# Side-chain substitutions in an antibody against a DUF4825 protein

A lone tryptophan, set in a helix among acidic residues, marks the antibody site on the DUF4825 domain-containing protein of Oscillibacter. The site also takes in nonpolar strand residues, two loops and the end of the chain.

Target sequence: MKWLKAHWKAPAVILILLLAWGSWYARPVDLYGLTGLTPSAVNTISFSLRQFDSCVPGGTIDVYGSCTPESPEWDAVREAVETLRFRRPPWNLLLQFFDSNFLTGRQTKDGDYHIMLTPIAQGGGYVNLQFFLDEWTYSSPWSNRNLTLWVEDSRETGNALAEALWSLLEEP

Starting antibody Fv: VH: EVQLQQSGPELVKPGASVKMSCKASGYTKVKDLIHWNKQSHGKSLEWIGYIDMDDGDTGYNHKFKGKATLTVDKSSSTAYMDVRTLTSEDSAVYYCGRLFIQVGIYWGQGTTLTVSS VL: DVLMTQTPLSLPVSLGDQASISCRSSQTLLASNGDIRLEWYLQKPGQSPKLLIYKASNRASGVPDRFSGSGSGTDFTLKISRVEAEDLGVYYCFQRYKKPLTFGGGTKLEIK

Predicted starting complex, target first:
């Protein structure tokens, strides 16, 4: 009877530990919790903004930017990026070992944004963040594919970021 | 500050062509589009088309295709509109405007075209 | 082509009155990012048009807060809370959602 009690308790303890660890892994994190980058070491933020718009030549408008602490927009860009909160689906731990699964043939609409965002630390550590088709993903030197991120109000958050960054670059 | 300076008034005869200019000054970090609009006396505005100042790509209102031709001289930051086969119905004020895609159009002062015998 | 219909064509007011100008589009101007591709321009006598409102409700730089825009689908409104002499002129709505880009017929704001 002691073995049966200990045997039933051991699977329950293991399950509880797995659930606790999964909950911790999927906790809301900021950029630095996501990436392991040190906040004071990040010295460059590169970004690419694309808006789809059938009323312009080529159907897209692209803006590329890079800023450093010497840039006048640095504090605004850093604040916009640092207020983002992410959760990592627990299955990312398994998916990082497989090839990327991009959805081909998905249709963009006028007004859609595509954001690519790369914070870079002194010494060359970096993370690539992407917002496209209402989804957030990231990749890092430790991952050979884009991994899904859960972001609260994903569409609105991505649109708000794109508009904030764009306004820093386009002043009539 | 971005400013647009349009060429002066034109008085031309029917059947001729006219080429008016729009010089853009100032810096933009985004796609630099110049839009052209027509306003006949006492009437509303009509969109003619746009031109990308960097590569010269254009888009036209179908009503003006074949009538107006948009070009750009990138070295002088000047857009041109050539209106051909002029009639009295082409008499109007023609505006160029710089589009800020997240905002709107900021207009030049206009070029008055008078087509008269 | 997107048809833009403004009403009224002429709006006589007294200084200090509220004014309301209507614009209707023949189709929605709402883009996928939530932006409404509608703008309001004021053309004062003898001048080129000037941007007042963009994205249906945002005031352009330097535009007084007595101007406000609203609307979300095909019906849009420009309001002026207290009309001043410098507000007189012709107001145009303009859509940038679908080529060809089109203007409304204009609304002349004038003194009674």
């Amino acid at each position: 009877m002691k073995w049966l009690k200990a045997h039933w308790k051991a699977p329950a303890v293991i399950l509880i530990l797995l659930l606790a660890w999964g909950s911790w892994y999927a906790r809301p994190v900021d950029l630095y919790g996501l990436t392991g980058l040190t906040p004071s070491a990040v010295n460059t933020i590169s970004f690419s903004l694309r808006q789809f718009d059938s009323c312009v030549p080529g159907g897209t408008i692209d803006v590329y930017g890079s800023c450093t602490p010497e840039s006048p927009e640095w504090d605004a860009v850093r604040e916009a990026v640092e207020t983002l909160r992410f959760r990592r689906p627990p299955w990312n731990l398994l998916l990082q070992f497989f090839d990327s699964n991009f959805l081909t043939g998905r249709q963009t609409k006028d007004g859609d944004y595509h954001i690519m965002l790369t914070p870079i630390a002194q010494g060359g550590g970096y993370v690539n963040l992407q917002f496209f088709l209402d989804e957030w993903t990231y990749s890092s030197p430790w991952s050979n594919r884009n991994l899904t991120l859960w972001v609260e109000d994903s569409r609105e958050t991505g649109n708000a970021l794109a508009e904030a960054l764009w306004s820093l670059l386009e002043e009539p | 500050e971005v400013q647009l300076q349009q060429s002066g008034p034109e008085l031309v005869k029917p059947g001729a062509s006219v080429k008016m200019s729009c010089k853009a000054s100032g810096y933009t970090k985004v796609k630099d589009l110049i839009h052209w609009n027509k306003q006949s006396h006492g009437k509303s505005l009509e969109w003619i088309g746009y031109i990308d100042m960097d590569d010269g790509d254009t888009g036209y209102n179908h009503k003006f295709k074949g009538k107006a031709t948009l070009t750009v001289d990138k070295s002088s930051s000047t857009a041109y509109m050539d209106v051909r086969t002029l009639t009295s119905e082409d008499s109007a004020v023609y505006y160029c405007g710089r589009l800020f895609i997240q905002v709107g159009i900021y207009w030049g002062q206009g070029t008055t075209l008078t087509v008269s015998s | 082509d997107v048809l833009m219909t403004q009403t009224p064509l002429s709006l006589p007011v007294s200084l200090g009155d509220q004014a309301s100008i209507s614009c209707r589009s023949s189709q929605t101007l709402l883009a996928s990012n939530g932006d409404i591709r509608l703008e309001w321009y004021l053309q004062k006598p003898g001048q080129s048009p000037k941007l007042l409102i963009y994205k249906a409700s945002n005031r352009a730089s330097g535009v007084p807060d007595r101007f406000s825009g609203s609307g979300s689908g095909t019906d849009f409104t420009l309001k002026i809370s207290r009309v001043e002499a410098e507000d007189l002129g012709v107001y145009y709505c303009f859509q940038r959602y679908k080529k060809p880009l089109t203007f409304g017929g204009g609304t002349k704001l004038e003194i009674k």

All structures and changes in binding described here were predicted by computation, and none was measured. Residues are numbered sequentially along each chain, not by an antibody convention.

1. The first mutant carried heavy-chain F100Y in CDR-H3, where Phe100 lay against target Glu170 and Pro172. It ranked level with the starting design, which remained the running best. Tyrosine kept both contacts, so its hydroxyl apparently added little.

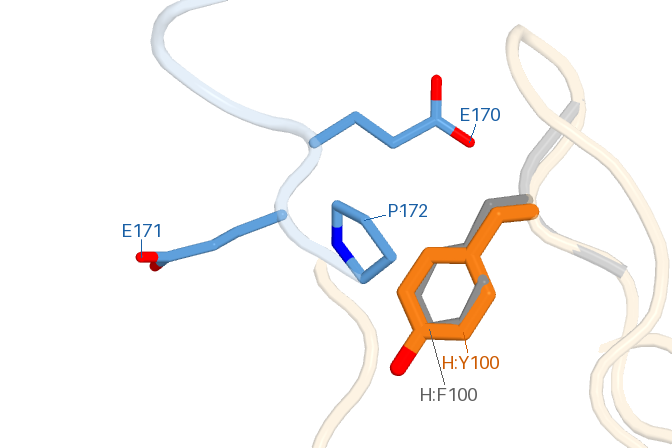
Heavy-chain F100Y, with the old side chain gray, the new one orange, and target Glu170, Glu171 and Pro172 blue. Each close-up shows one of several predicted models, with close polar atoms joined by dashes; some don't hold up in repeat predictions, and the text doesn't count them.

2. Heavy-chain K31R was paired with light-chain S32F. Lys31 in CDR-H1 had touched target Ile61, while Ser32 in CDR-L1 had met target Lys109 and hydrogen-bonded to Asp110, Asp112 and Arg155. The calculation strongly disfavored the pair and gave no reliable structure. A phenyl ring probably could not fit serine's polar niche, although the two effects were not separated.

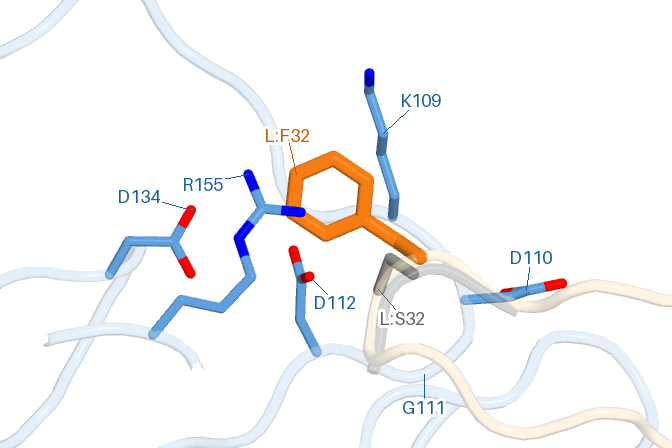
Light-chain S32F beside target Lys109, Asp110, Asp112 and Arg155.

3. Heavy-chain L33Y replaced a CDR-H1 leucine that rested on target Val56 and Pro57. This mutant ranked lower than the running best. Its placement was uncertain, but tyrosine may have been too bulky for this nonpolar loop contact.

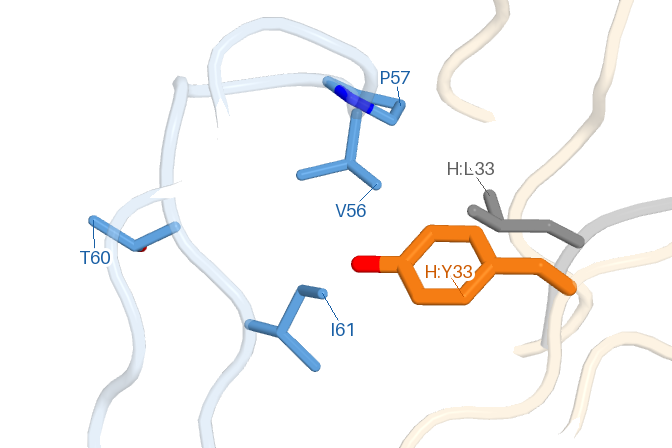
Heavy-chain L33Y near target Val56 and Pro57.

4. Heavy-chain D57R changed a CDR-H2 residue touching target Pro57, and light-chain S32K changed the serine bonded to target Asp110, Asp112 and Arg155. Together they ranked far lower, and no dependable complex emerged. Both mutants lacking Ser32 had now fared badly, suggesting that its compact hydrogen bonding mattered more than charge complementarity, though each carried a second substitution.

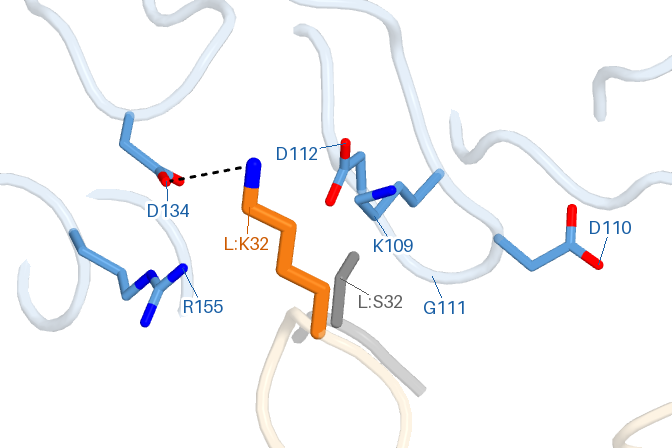
Light-chain S32K beside target Lys109, Asp110, Asp112 and Arg155.

5. Heavy-chain F100I and I101L altered neighbors in CDR-H3. Phe100 had touched target Glu170 and Pro172, while Ile101 had touched target Ile61 and bonded through its backbone to Glu170. The calculation was about neutral, and neither was retained. Ile100 made no steady contact and Leu101 kept only Ile61. New contacts, heavy-chain Lys31 with target Val56 and light-chain Tyr97 with target Asp110, may have compensated.

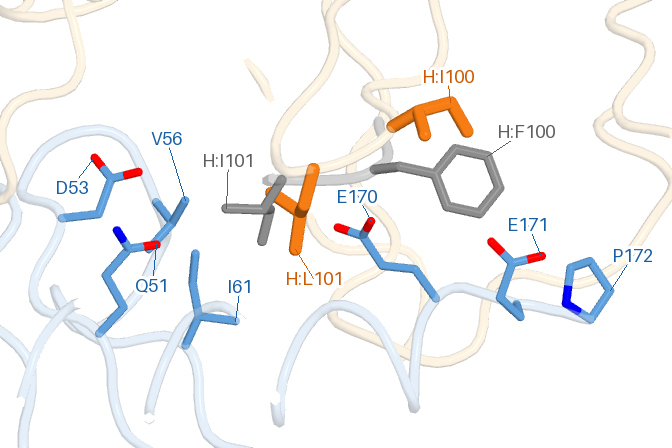
Heavy-chain F100I and I101L with target Ile61, Glu170 and Pro172.

6. Light-chain K99G removed a CDR-L3 side chain that leaned on target Cys55. The substitution was computed to be unfavorable, and the antibody could not be placed reliably. Glycine presumably gave up that contact and may have loosened the loop.

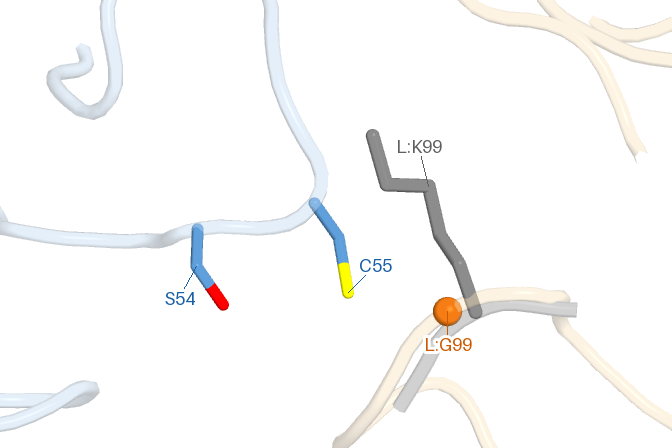
Light-chain K99G near target Ser54 and Cys55.

7. Heavy-chain K31D reversed the charge of the lysine touching target Ile61. It was strongly disfavored by the calculation. No trustworthy structure resulted, but repulsion from nearby target Asp62 was a plausible cause.

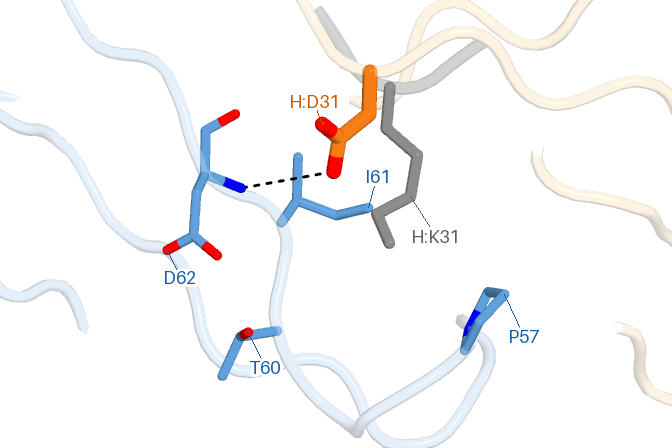
Heavy-chain K31D with target Pro57, Ile61 and Asp62.

8. Heavy-chain Y106F took the hydroxyl from a CDR-H3 ring lying against target Pro172. The ranking hardly moved, and tyrosine stayed. Phenylalanine preserved the contact, suggesting that the ring sufficed, and heavy-chain Gln102 gained a backbone hydrogen bond to target Glu170.

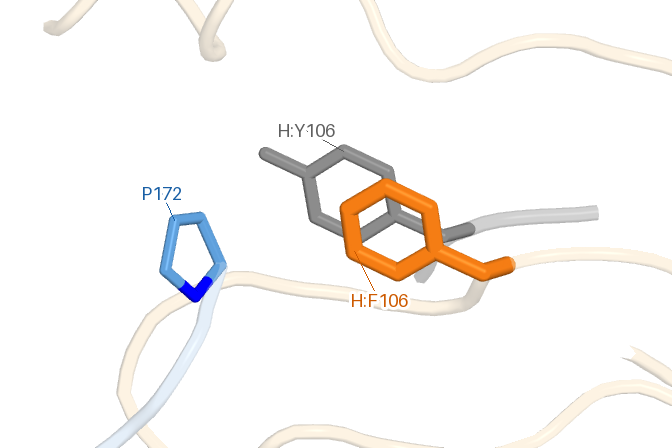
Heavy-chain Y106F beside target Pro172.

9. Heavy-chain V103T made polar another CDR-H3 residue touching target Pro172. This was computed to be roughly neutral and was not kept. Threonine only grazed target Glu170. Heavy-chain Phe100, however, reached target Glu171, and the heavy-chain Gln102 backbone bonded to Glu170, perhaps offsetting the lost proline contact.

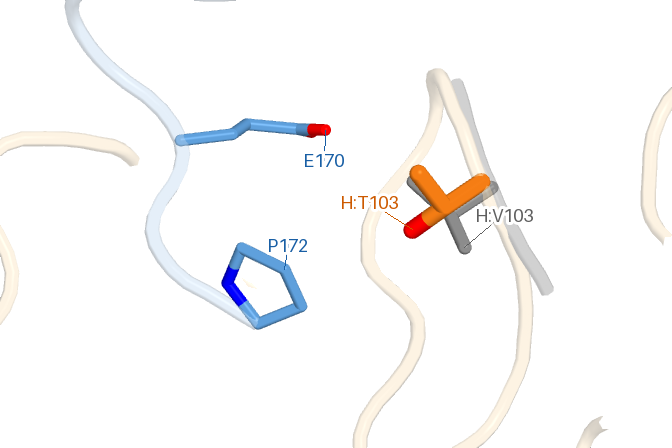
Heavy-chain V103T near target Glu170 and Pro172.

10. Light-chain R37L replaced the CDR-L1 arginine that formed a salt bridge with target Asp53. The mutant ranked lower, with no well-defined binding geometry. Leucine cannot pair with a carboxylate, so the missing bridge was the likely cost.

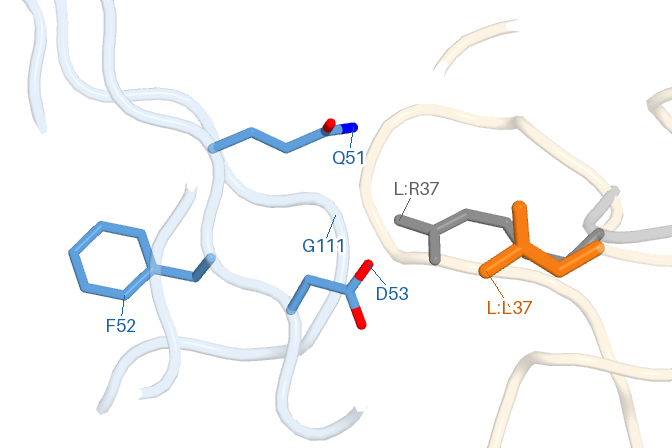
Light-chain R37L with target Gln51, Asp53 and Gly111.

11. Light-chain A31L enlarged a CDR-L1 alanine that only brushed target Asp110 and Gly111. The calculation favored it, and it became the running best. Leucine settled against both residues. Glycine leaves the backbone exposed, and the longer side chain probably covered surface that alanine could scarcely reach.

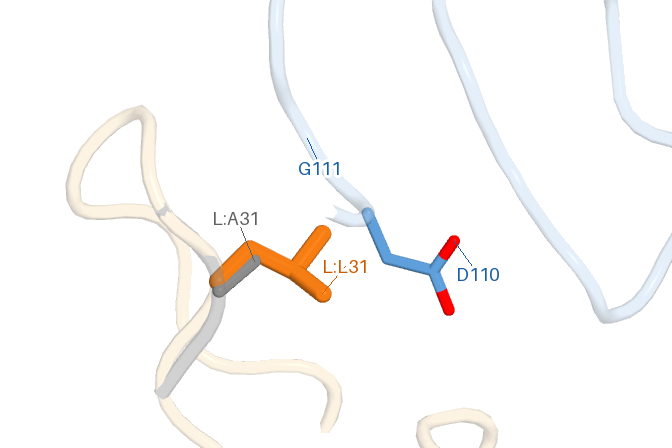
Light-chain A31L beside target Asp110 and Gly111.

12. Heavy-chain F100Y was made in this new background, where Phe100 touched only target Pro172. It ranked about the same and was set aside. Tyrosine added a contact with target Glu170, evidently of little value.

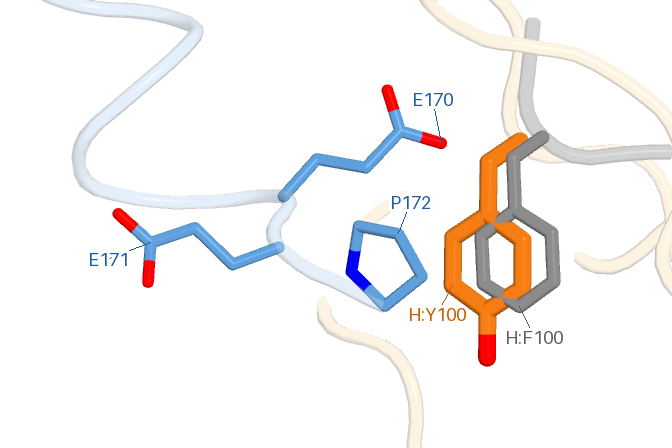
Heavy-chain F100Y with target Glu170, Glu171 and Pro172.

13. Light-chain K99L exchanged the lysine against target Cys55 for leucine. The mutant ranked higher and took over as the running best. Leu99 held the cysteine contact, which heavy-chain Tyr50 lost, while heavy-chain Lys31 reached target Val56. Taken with the glycine result, this suggested that the fairly nonpolar cysteine suited a hydrocarbon partner and had no use for the charge.

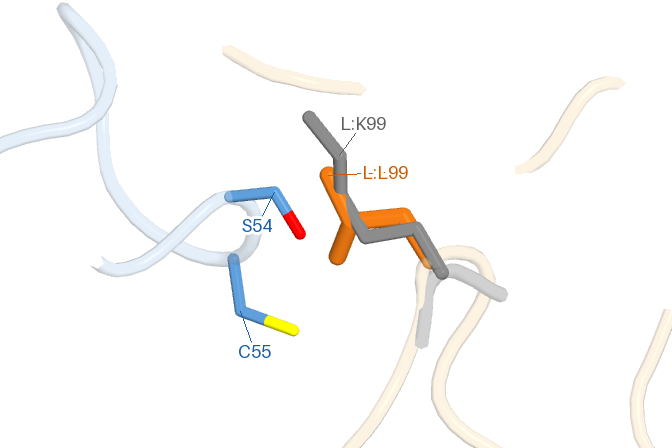
Light-chain K99L near target Ser54 and Cys55.

14. Heavy-chain F100Y was combined with the light-chain reversion L31A. Phe100 had touched target Pro172, and Leu31 had covered target Asp110 and Gly111. The combination was computed to be unfavorable. Tyr100 spanned target Glu170 through Pro172 and heavy-chain Val30 reached target Trp166, but Ala31 again only skimmed its loop, which seemed the likelier cause.

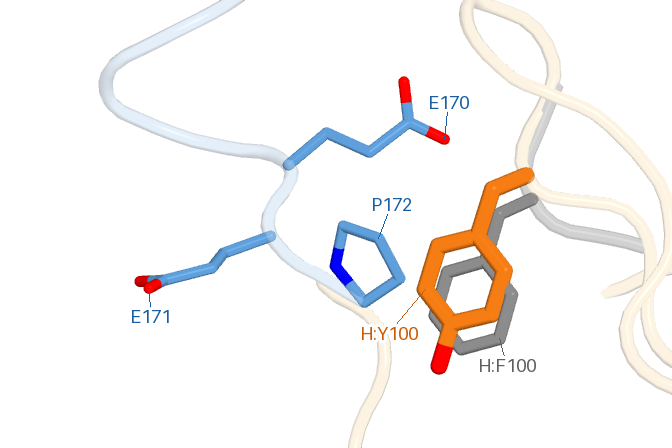
Heavy-chain F100Y beside target Glu170, Glu171 and Pro172.

15. Heavy-chain F100Y was then made alone, again changing the ring against target Pro172. The calculation showed no real preference, so phenylalanine stayed. Tyrosine once more spanned target Glu170 through Pro172. Its neutrality here pointed to the loss of light-chain Leu31 as the fault in the preceding mutant.

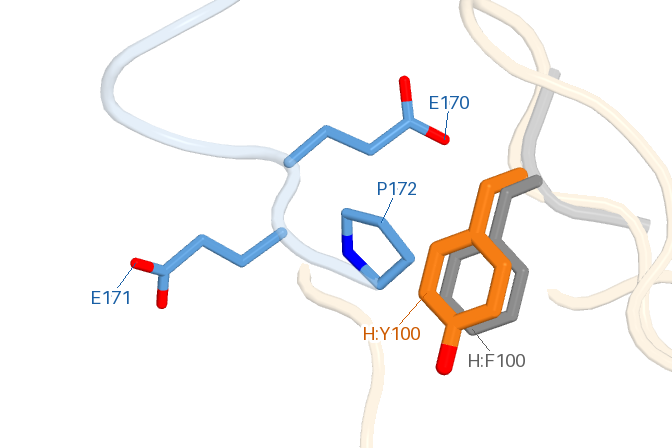
Heavy-chain F100Y near target Glu170, Glu171 and Pro172.

16. Heavy-chain K31P accompanied light-chain D35N. Lys31 had touched target Val56 and Ile61 and hydrogen-bonded to the Pro57 backbone, while Asp35 had sat near the like charge of target Glu163. The pair was favored by the calculation and became the running best. Pro31 lay against target Ile61 and Asp62, and Asn35 hydrogen-bonded to Glu163. Heavy-chain Val30 gained target Leu169 and heavy-chain Phe100 gained target Glu170 and Glu171, although light-chain Asn33 lost its hydrogen bond to target Tyr113. The amide probably relieved repulsion, and proline may have stiffened CDR-H1, but neither could be credited alone.

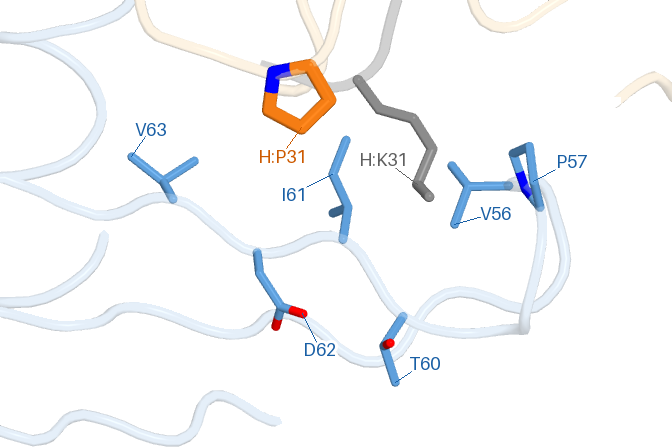
Heavy-chain K31P with target Val56, Pro57, Ile61 and Asp62.

17. Heavy-chain V30K put lysine in place of a CDR-H1 valine nestled among target Val63, Leu169 and Glu170. The mutant ranked lower. Lysine made only glancing contact with target Ile61, and heavy-chain Pro31, Tyr50 and Ile101 lost target Asp62, Val56 and Trp166, respectively. A long, charged side chain apparently fitted this largely nonpolar patch poorly and disturbed the surrounding interface.

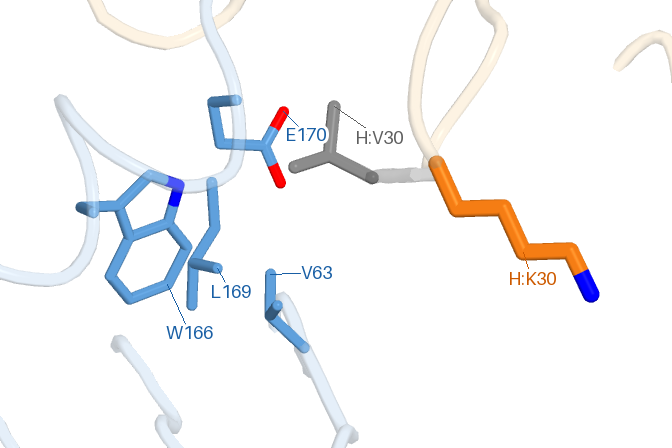
Heavy-chain V30K near target Val63, Trp166, Leu169 and Glu170.

The best design overall was mutant 16, carrying heavy-chain K31P and light-chain A31L, D35N and K99L. It ranked far higher than the start, and its interface was predicted with moderate confidence.

Final sequence: VH: EVQLQQSGPELVKPGASVKMSCKASGYTKVPDLIHWNKQSHGKSLEWIGYIDMDDGDTGYNHKFKGKATLTVDKSSSTAYMDVRTLTSEDSAVYYCGRLFIQVGIYWGQGTTLTVSS VL: DVLMTQTPLSLPVSLGDQASISCRSSQTLLLSNGNIRLEWYLQKPGQSPKLLIYKASNRASGVPDRFSGSGSGTDFTLKISRVEAEDLGVYYCFQRYKLPLTFGGGTKLEIK

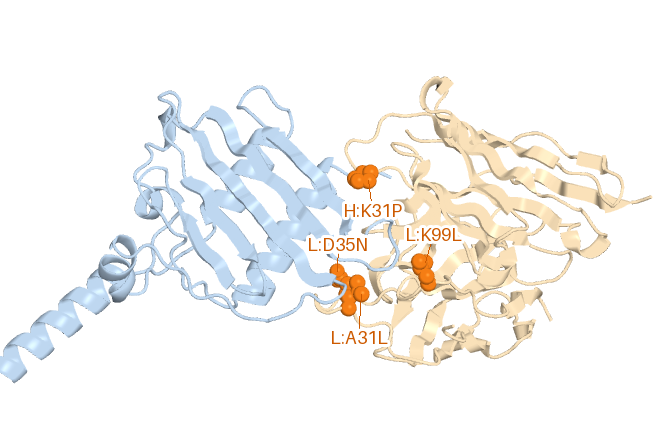
The final complex, with the target pale blue, the antibody pale orange and the side chains that differ from the start as orange spheres.

In the light chain, the predictions favored a polar core with nonpolar flanks. Small, hydrogen-bonding Ser32 and its neighbor Asn33 engaged the target loop around Asp110, positive Arg37 paired with target Asp53, and neutral Asn35 faced target Glu163. Leucines at light-chain positions 31 and 99 covered target Asp110 and Gly111 on one side and Cys55 on the other.

In the heavy chain, they favored compact nonpolar residues: Val30 against target Val63 and Leu169, Leu33 against target Val56 and Pro57, and Pro31, tested only with light-chain Asn35, against target Ile61. Heavy-chain Ile101 and Gln102 met target Trp166, while the CDR-H3 positions near target Pro172 tolerated modest substitutions without gain. The predictions argued against lysine at heavy-chain 30, aspartate at 31 and tyrosine at 33, against shrinking light-chain 31 or 99 or losing the Arg37 salt bridge, and probably against any large replacement for light-chain Ser32.